# Mutating a minibinder against ATP synthase subunit delta

The target is the mitochondrial ATP synthase F(1) complex subunit delta from Protostomia.

Target sequence: MSCLVLQVYYRDAKVKQIDVPTFSGSIGILPAHVPTLAVLKPGVVHVHEEDGALKKFFVSSGSVTINDDSSVQLLAEEAHPVDRLDSAAIREGVSKAQHELAAATSEVTKAEAQIALECYEALQKALD

Starting binder sequence: GNSDYYERLRKMSKEILKEFQEKENKMRKYFDEIWSAIKEETPEEIKQRRKRRAQFLKQFLQQFEQFQKKLEEKEQQQ

Predicted complex (target, then binder):
């Protein structure tokens, strides 16, 4: 079993598997995983609990640390259960970010709009 | 050997720190507004979210330093 720490949701909890989105790709974390440090990208963390329950959390930014003692520390700036996200607001956010990107005239505002769009697209994908 | 693995991981983790700092800085500007737009939050929930954000980088750097120390110890045990 892996011992997971994630915000207020898990405090040294034994879990079967944790799937995390990273900029290097998605990592499936099983017991006895090699030591790892990775940067989280906005996306969905899946926690496979001992009893077979699957819990989903959207994370915005952060890191995952996998230690050689099977402990896993997810440090996310924000982590929220996916089922508490407002789907209509997310769709509105995607549309707004698309318009801002299309209207951007400087490289700075274009880059900022692209980051916002990527964040909202990750949120929209989490609803599927 | 194992010391080569831990040395490579230690060096790679420093690049990971740089990547994290760049991406976190770029994304941070938007997430307060994004969370406010997509969640119903009470004033207390907003206050706690902002408190966590203000402390987040410190917690990450402490975790990173602890991970680096463990890798250095494993590297030297070879």
């Amino acid at each position: 079993m892996s011992c997971l720490v994630l915000q207020v949701y898990y405090r040294d909890a034994k879990v079967k598997q944790i799937d995390v989105p990273t900029f290097s790709g998605s990592i499936g974390i099983l017991p006895a995983h090699v030591p790892t440090l990775a940067v989280l990208k906005p996306g969905v963390v899946h926690v496979h609990e001992e009893d077979g329950a699957l819990k989903k959390f959207f994370v915005s930014s952060g890191s995952v640390t996998i230690n050689d003692d099977s402990s896993v520390q997810l440090l996310a700036e924000e982590a929220h259960p996916v089922d508490r996200l407002d789907s209509a607001a997310i769709r509105e956010g995607v549309s707004k970010a698309q318009h801002e990107l299309a209207a951007a005239t400087s490289e700075v505002t274009k880059a900022e709009a692209q980051i916002a769009l990527e964040c909202y697209e990750a949120l929209q994908k989490a609803l599927d | 050997g194992n010391s080569d693995y831990y040395e490579r991981l230690r060096k790679m983790s420093k690049e990971i720190l740089k990547e994290f700092q760049e991406k976190e800085n770029k994304m941070r500007k938007y997430f307060d507004e994004i969370w406010s737009a997509i969640k119903e939050e009470t004033p207390e929930e907003i206050k706690q979210r902002r408190k966590r954000r203000a402390q987040f980088l410190k917690q990450f750097l402490q975790q990173f330093e602890q991970f680096q120390k463990k890798l250095e110890e494993k590297e030297q045990q070879q």

All structures and changes in binding described here are computed predictions, not measurements.

## The helical face of the target and its rim

Round 1 mutates binder isoleucine 38 to phenylalanine, and predicted binding is reduced. Ile38, in the binder's first helix, rests against target Ala89 and Ile90. The ring keeps Ile90 and reaches target Phe58, Leu85 and Leu123, but its bulk may disturb the fit elsewhere. The starting design remains the template, the best design so far, on which each round builds.

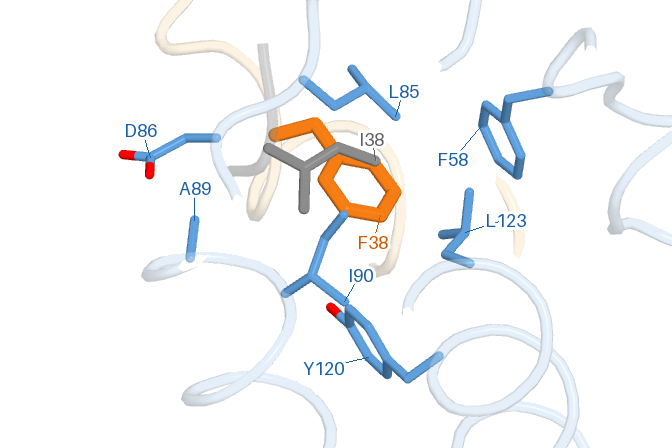
Isoleucine 38 (gray) to phenylalanine (orange), with target residues including Phe58, Leu85, Ile90 and Leu123 in blue. Dashes in these pictures mark polar contacts in a single prediction; the text counts only contacts that most of the models share.

Round 2 combines lysine 26 to isoleucine with arginine 49 to isoleucine, a pair computed to be unfavorable. Binder residue 26 stays against target Ile115 and adds Glu112. In the binder's second helix, Ile49 largely loses the contact that arginine makes with target Glu78. Removing a positive charge beside an acid is a plausible cost, though the two effects are not separated.

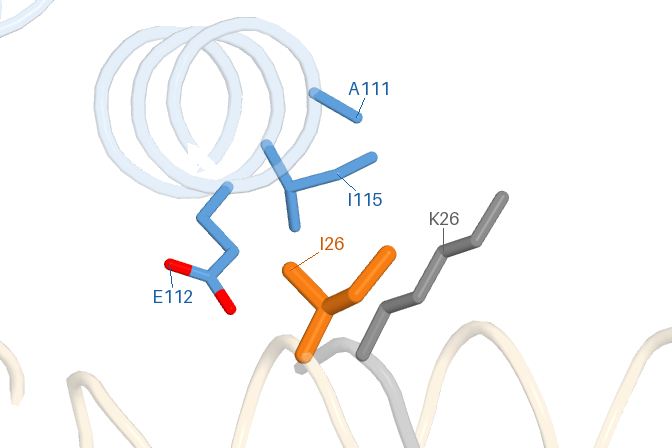
Lysine 26 to isoleucine, with target Ala111, Glu112 and Ile115.

In round 3, tyrosine 30 to lysine and glutamate 45 to tryptophan leave predicted binding essentially unchanged. Lys30 gives up a hydrogen bond to target Glu112 but still lies along Ile115 and Ala116, and reaches Cys119. Trp45 loses a salt bridge to target Arg84 and only grazes Glu78. Neither mutation is kept.

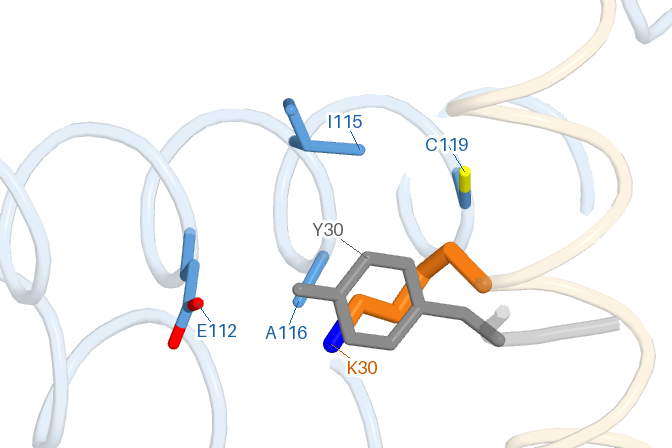
Tyrosine 30 to lysine, with target Glu112, Ile115, Ala116 and Cys119.

## The strands of the target

Round 4 changes phenylalanine 56 to alanine, which reduces predicted binding. From the second helix, Phe56 covers target Gly62, Leu75, Ala76 and Glu77. Glycine leaves room for a ring to lie close to the backbone, whereas alanine's methyl group reaches none of these residues consistently. The lost packing probably explains the result.

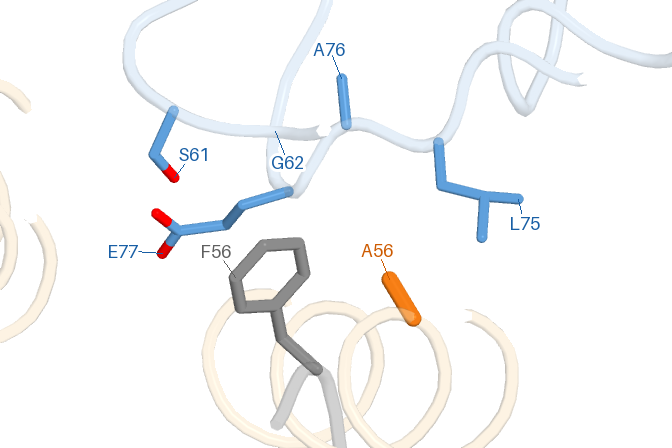
Phenylalanine 56 to alanine, with target Gly62, Leu75, Ala76 and Glu77.

Round 5 pairs isoleucine 16 to methionine with phenylalanine 60 to isoleucine, and predicted binding is improved. Ile16, in the first helix, meets only target Leu37, while the longer, flexible methionine extends along Leu37, Ala38 and Val39. Ile60 keeps target Leu75 and trades Ser63 for Gly62. Either mutation could supply the gain, and both enter the template.

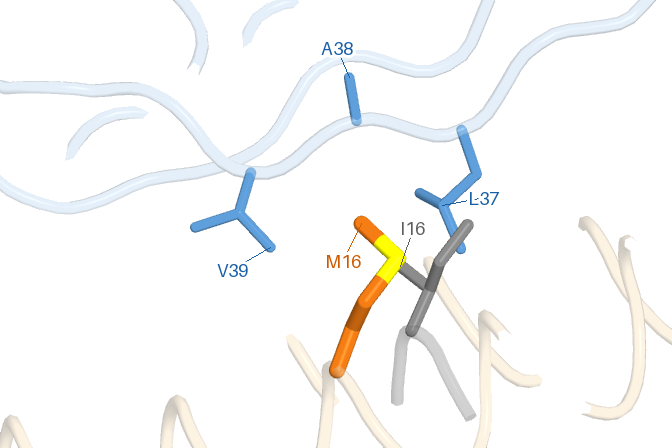
Isoleucine 16 to methionine, with target Leu37, Ala38 and Val39.

## The periphery of the interface

With tyrosine 5 to leucine and lysine 26 to isoleucine in round 6, predicted binding is about the same, so the template stands. Leu5 loses tyrosine's hydrogen bond to the backbone of target Pro35, and Ile26 retains target Ile115. Unless the effects cancel, both are tolerated, which points toward position 49 as the cost in round 2.

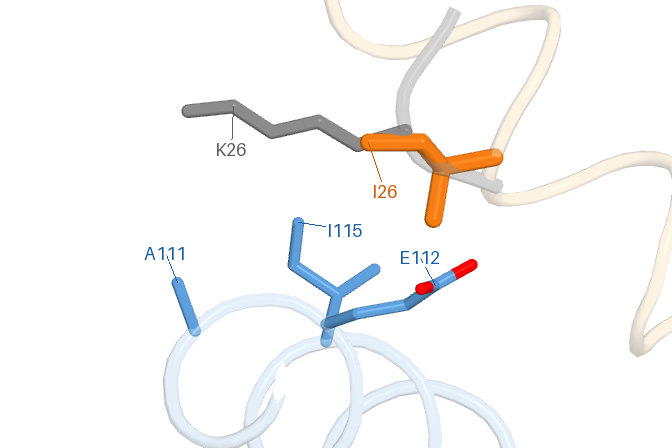
Lysine 26 to isoleucine, beside target Ala111, Glu112 and Ile115.

Round 7, glutamate 45 to glutamine, also leaves predicted binding effectively unchanged. The neutral amide loses the salt bridge to target Arg84, and the binder shifts on the target. That charge pair appears dispensable, in agreement with round 3, but the template keeps Glu45.

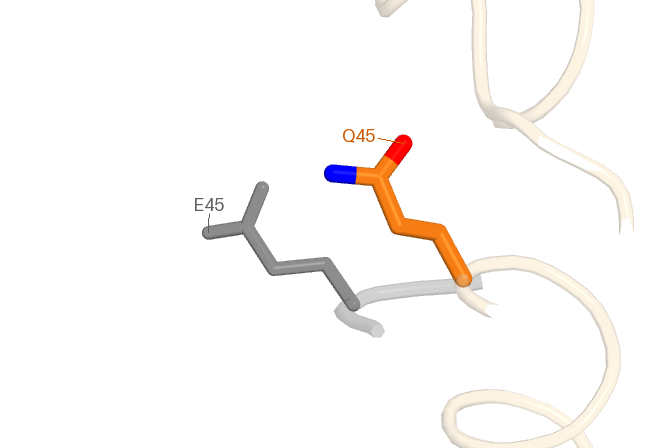
Glutamate 45 to glutamine, with the old binder overlaid on the new pose and no target residue near enough to draw.

Arginine 49 to asparagine, in round 8, is computed to be unfavorable. Like isoleucine earlier, the short, neutral asparagine scarcely reaches target Glu78. Because this mutation is made alone, it gives firmer evidence that arginine's length, charge or both matter here.

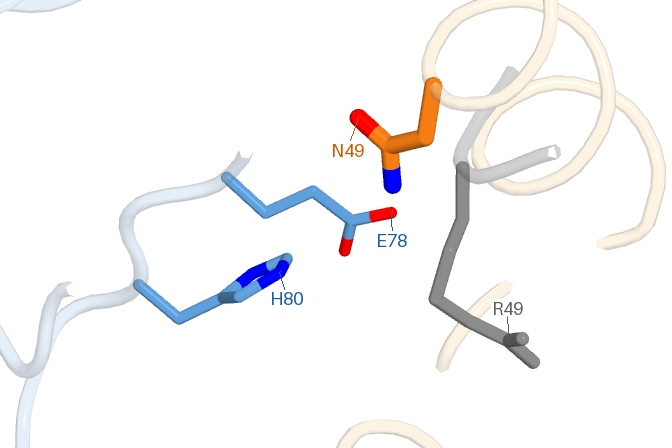
Arginine 49 to asparagine, with target Glu78 and His80.

Round 9 changes leucine 61 to valine and improves predicted binding. Neither side chain at this second-helix position makes lasting contact with the target. Elsewhere, binder Phe31 gains target Cys119 and binder Gln63 gains packing against target Gln73, while other contacts disappear. These shifts do not clearly explain the gain. Val61 joins the template.

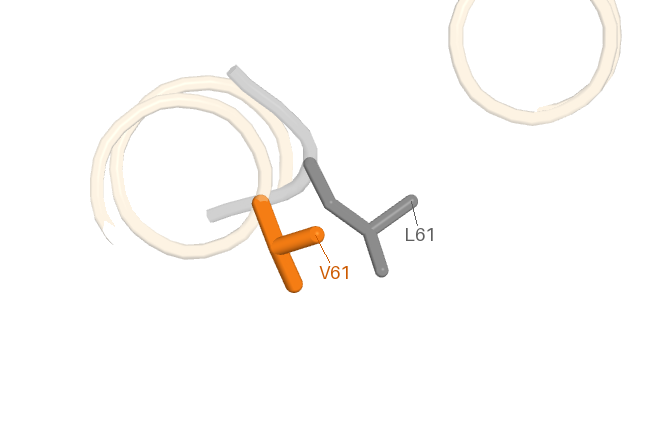
Leucine 61 to valine, with no target residue near enough to draw.

## Around target His80 and Leu37

Round 10 introduces tryptophan 35 to leucine and phenylalanine 64 to tyrosine, and predicted binding is reduced. The broad ring of Trp35 spans target Phe58, Ser60, Glu78 and His80, whereas leucine only brushes Glu78. Tyr64 preserves the contacts with target Leu37 and Ser63. Losing tryptophan is therefore the likelier cause, although a cost from the new hydroxyl cannot be excluded.

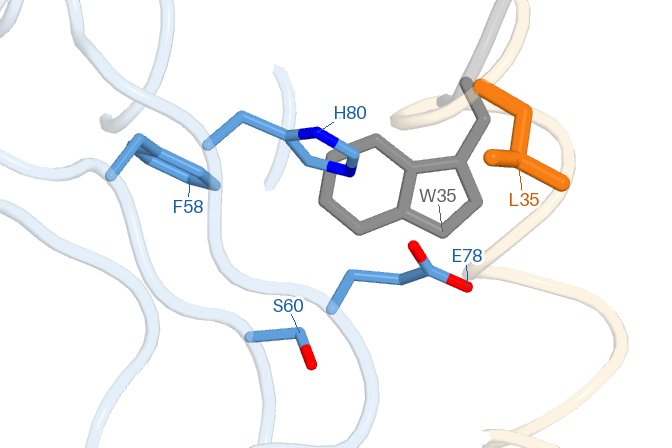
Tryptophan 35 to leucine, with target Phe58, Ser60, Glu78 and His80.

In round 11, phenylalanine 20 to glycine is computed to be unfavorable. Phe20 lies against target Val39 and Gly62, and glycine keeps only a trace of the Val39 contact. Besides removing hydrophobic surface, glycine makes the backbone more flexible and may destabilize the first helix.

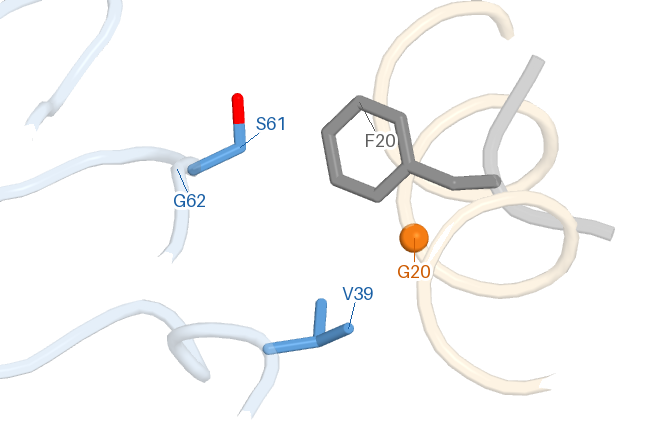
Phenylalanine 20 to glycine, with target Val39, Ser61 and Gly62.

Serine 13 to glycine and leucine 71 to glutamate together reduce predicted binding in round 12. Gly13 loses a marginal contact with target Leu37, while residue 71 skims target Pro35 in either form. Binder Tyr5 and Leu9 both lose their hold on that proline. Added flexibility or the new charge may unsettle this end of the binder, but the direct contacts explain little.

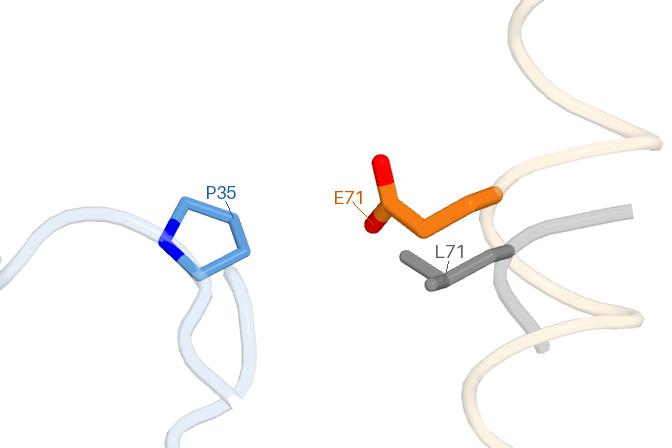
Leucine 71 to glutamate, with target Pro35.

Round 13 mutates lysine 39 to phenylalanine, which is computed to be favorable. In the template, Lys39 forms hydrogen bonds with target Asp83 and Arg84, largely involving backbone atoms, and touches Arg84, Leu85 and Asp86. Phe39 instead settles against target His80. Contact between the rings may be worth more than polar bonds that compete with water. Phe39 is carried forward.

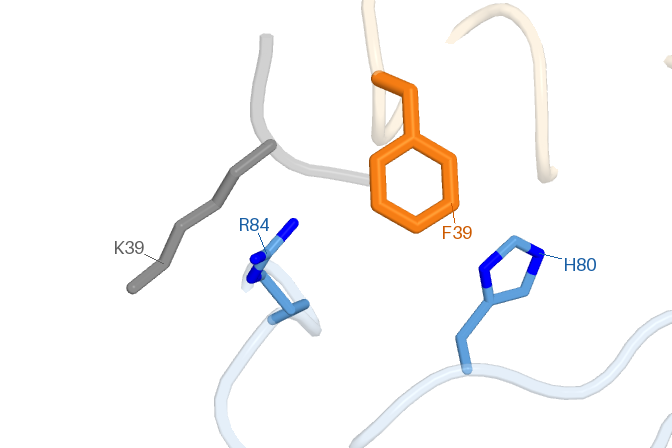
Lysine 39 to phenylalanine, with target His80 and Arg84 and the old binder overlaid on the new pose.

## Around target Glu77, Glu78 and Glu112

Round 14 changes phenylalanine 56 to tryptophan, and predicted binding is reduced. The larger ring keeps target Gly62, Leu75, Ala76 and Glu77 and adds Ser61, but binder Phe20 loses its own contact with that serine. Tryptophan may crowd its neighbors. Together with the alanine result, this suggests a site sized for phenylalanine.

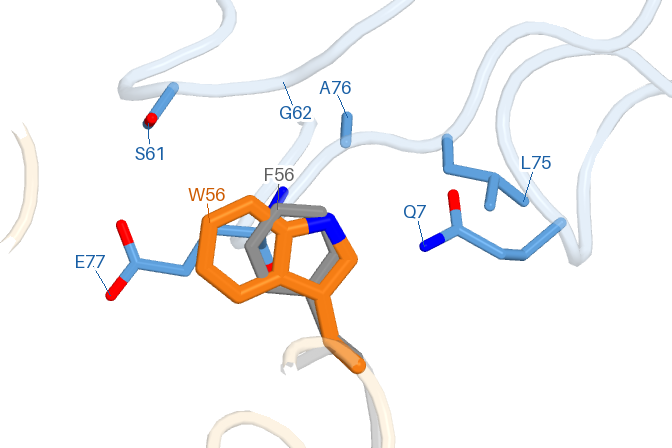
Phenylalanine 56 to tryptophan, with target Ser61, Gly62, Leu75, Ala76 and Glu77.

Tyrosine 30 to leucine, in round 15, is computed to be unfavorable. Leucine retains target Ile115 and Ala116 but loses both packing against Glu112 and a hydrogen bond to its backbone. That bond is unlikely to be the whole explanation, since lysine also lacks it in round 3. A long side chain with a polar tip may be what suits this site, although the second mutation in that round clouds the comparison.

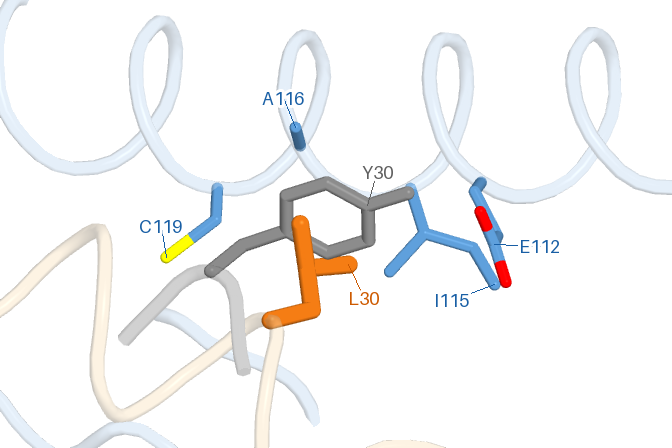
Tyrosine 30 to leucine, with target Glu112, Ile115, Ala116 and Cys119.

Round 16 combines arginine 49 to lysine with arginine 52 to alanine, and predicted binding is greatly reduced. Lys49 stays against target Glu78 and forms a salt bridge with it, while Ala52 loses the bridge that Arg52 makes to the same residue. The new charge pair apparently cannot replace the arrangement of two arginines, though the loss cannot be assigned to either mutation alone.

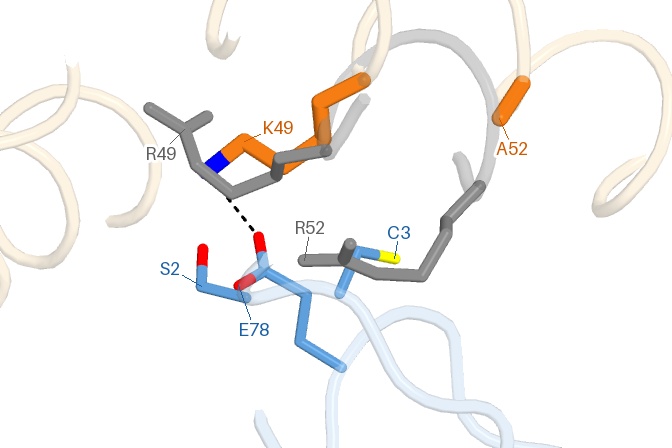
Arginine 49 to lysine and arginine 52 to alanine, with target Ser2, Cys3 and Glu78.

## The interface as a whole

The best design is the template from round 13, carrying Met16, Phe39, Ile60 and Val61. Its predicted binding is greatly improved over the start, and its interface is modelled with confidence.

Final binder sequence: GNSDYYERLRKMSKEMLKEFQEKENKMRKYFDEIWSAIFEETPEEIKQRRKRRAQFLKQIVQQFEQFQKKLEEKEQQQ

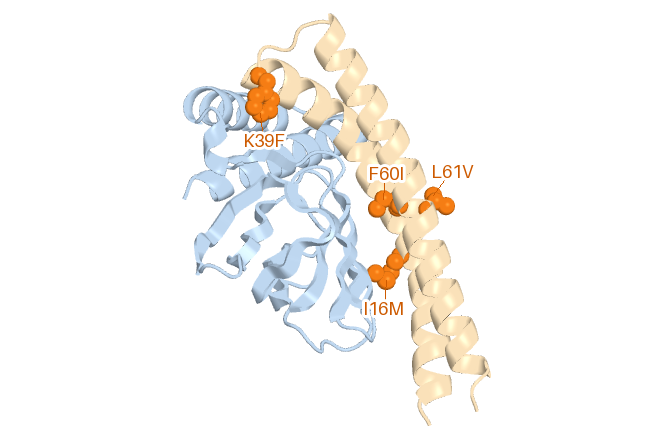
The final complex, with the target pale blue, the binder pale orange and the mutated side chains as orange spheres.

The predictions favor a binder that lays well-fitted hydrophobic side chains across the target's strands. Binder Phe20 and Phe56 have the most direct support, along with Phe39 against target His80 and probably Trp35 nearby. Binder Met16 and Ile60 are favored as a pair, and Val61 for reasons the contacts leave unclear. Against the target's helices, the binder fares better with isoleucine than phenylalanine at 38, and with tyrosine than leucine at 30.

Among charged contacts, the predictions favor binder arginines at 49 and 52 facing target Glu78, whereas the salt bridge from binder Glu45 seems optional. They argue against stripping the central aromatic rings, enlarging residues 38 or 56, introducing glycine into the first helix and removing positive charge near target Glu78.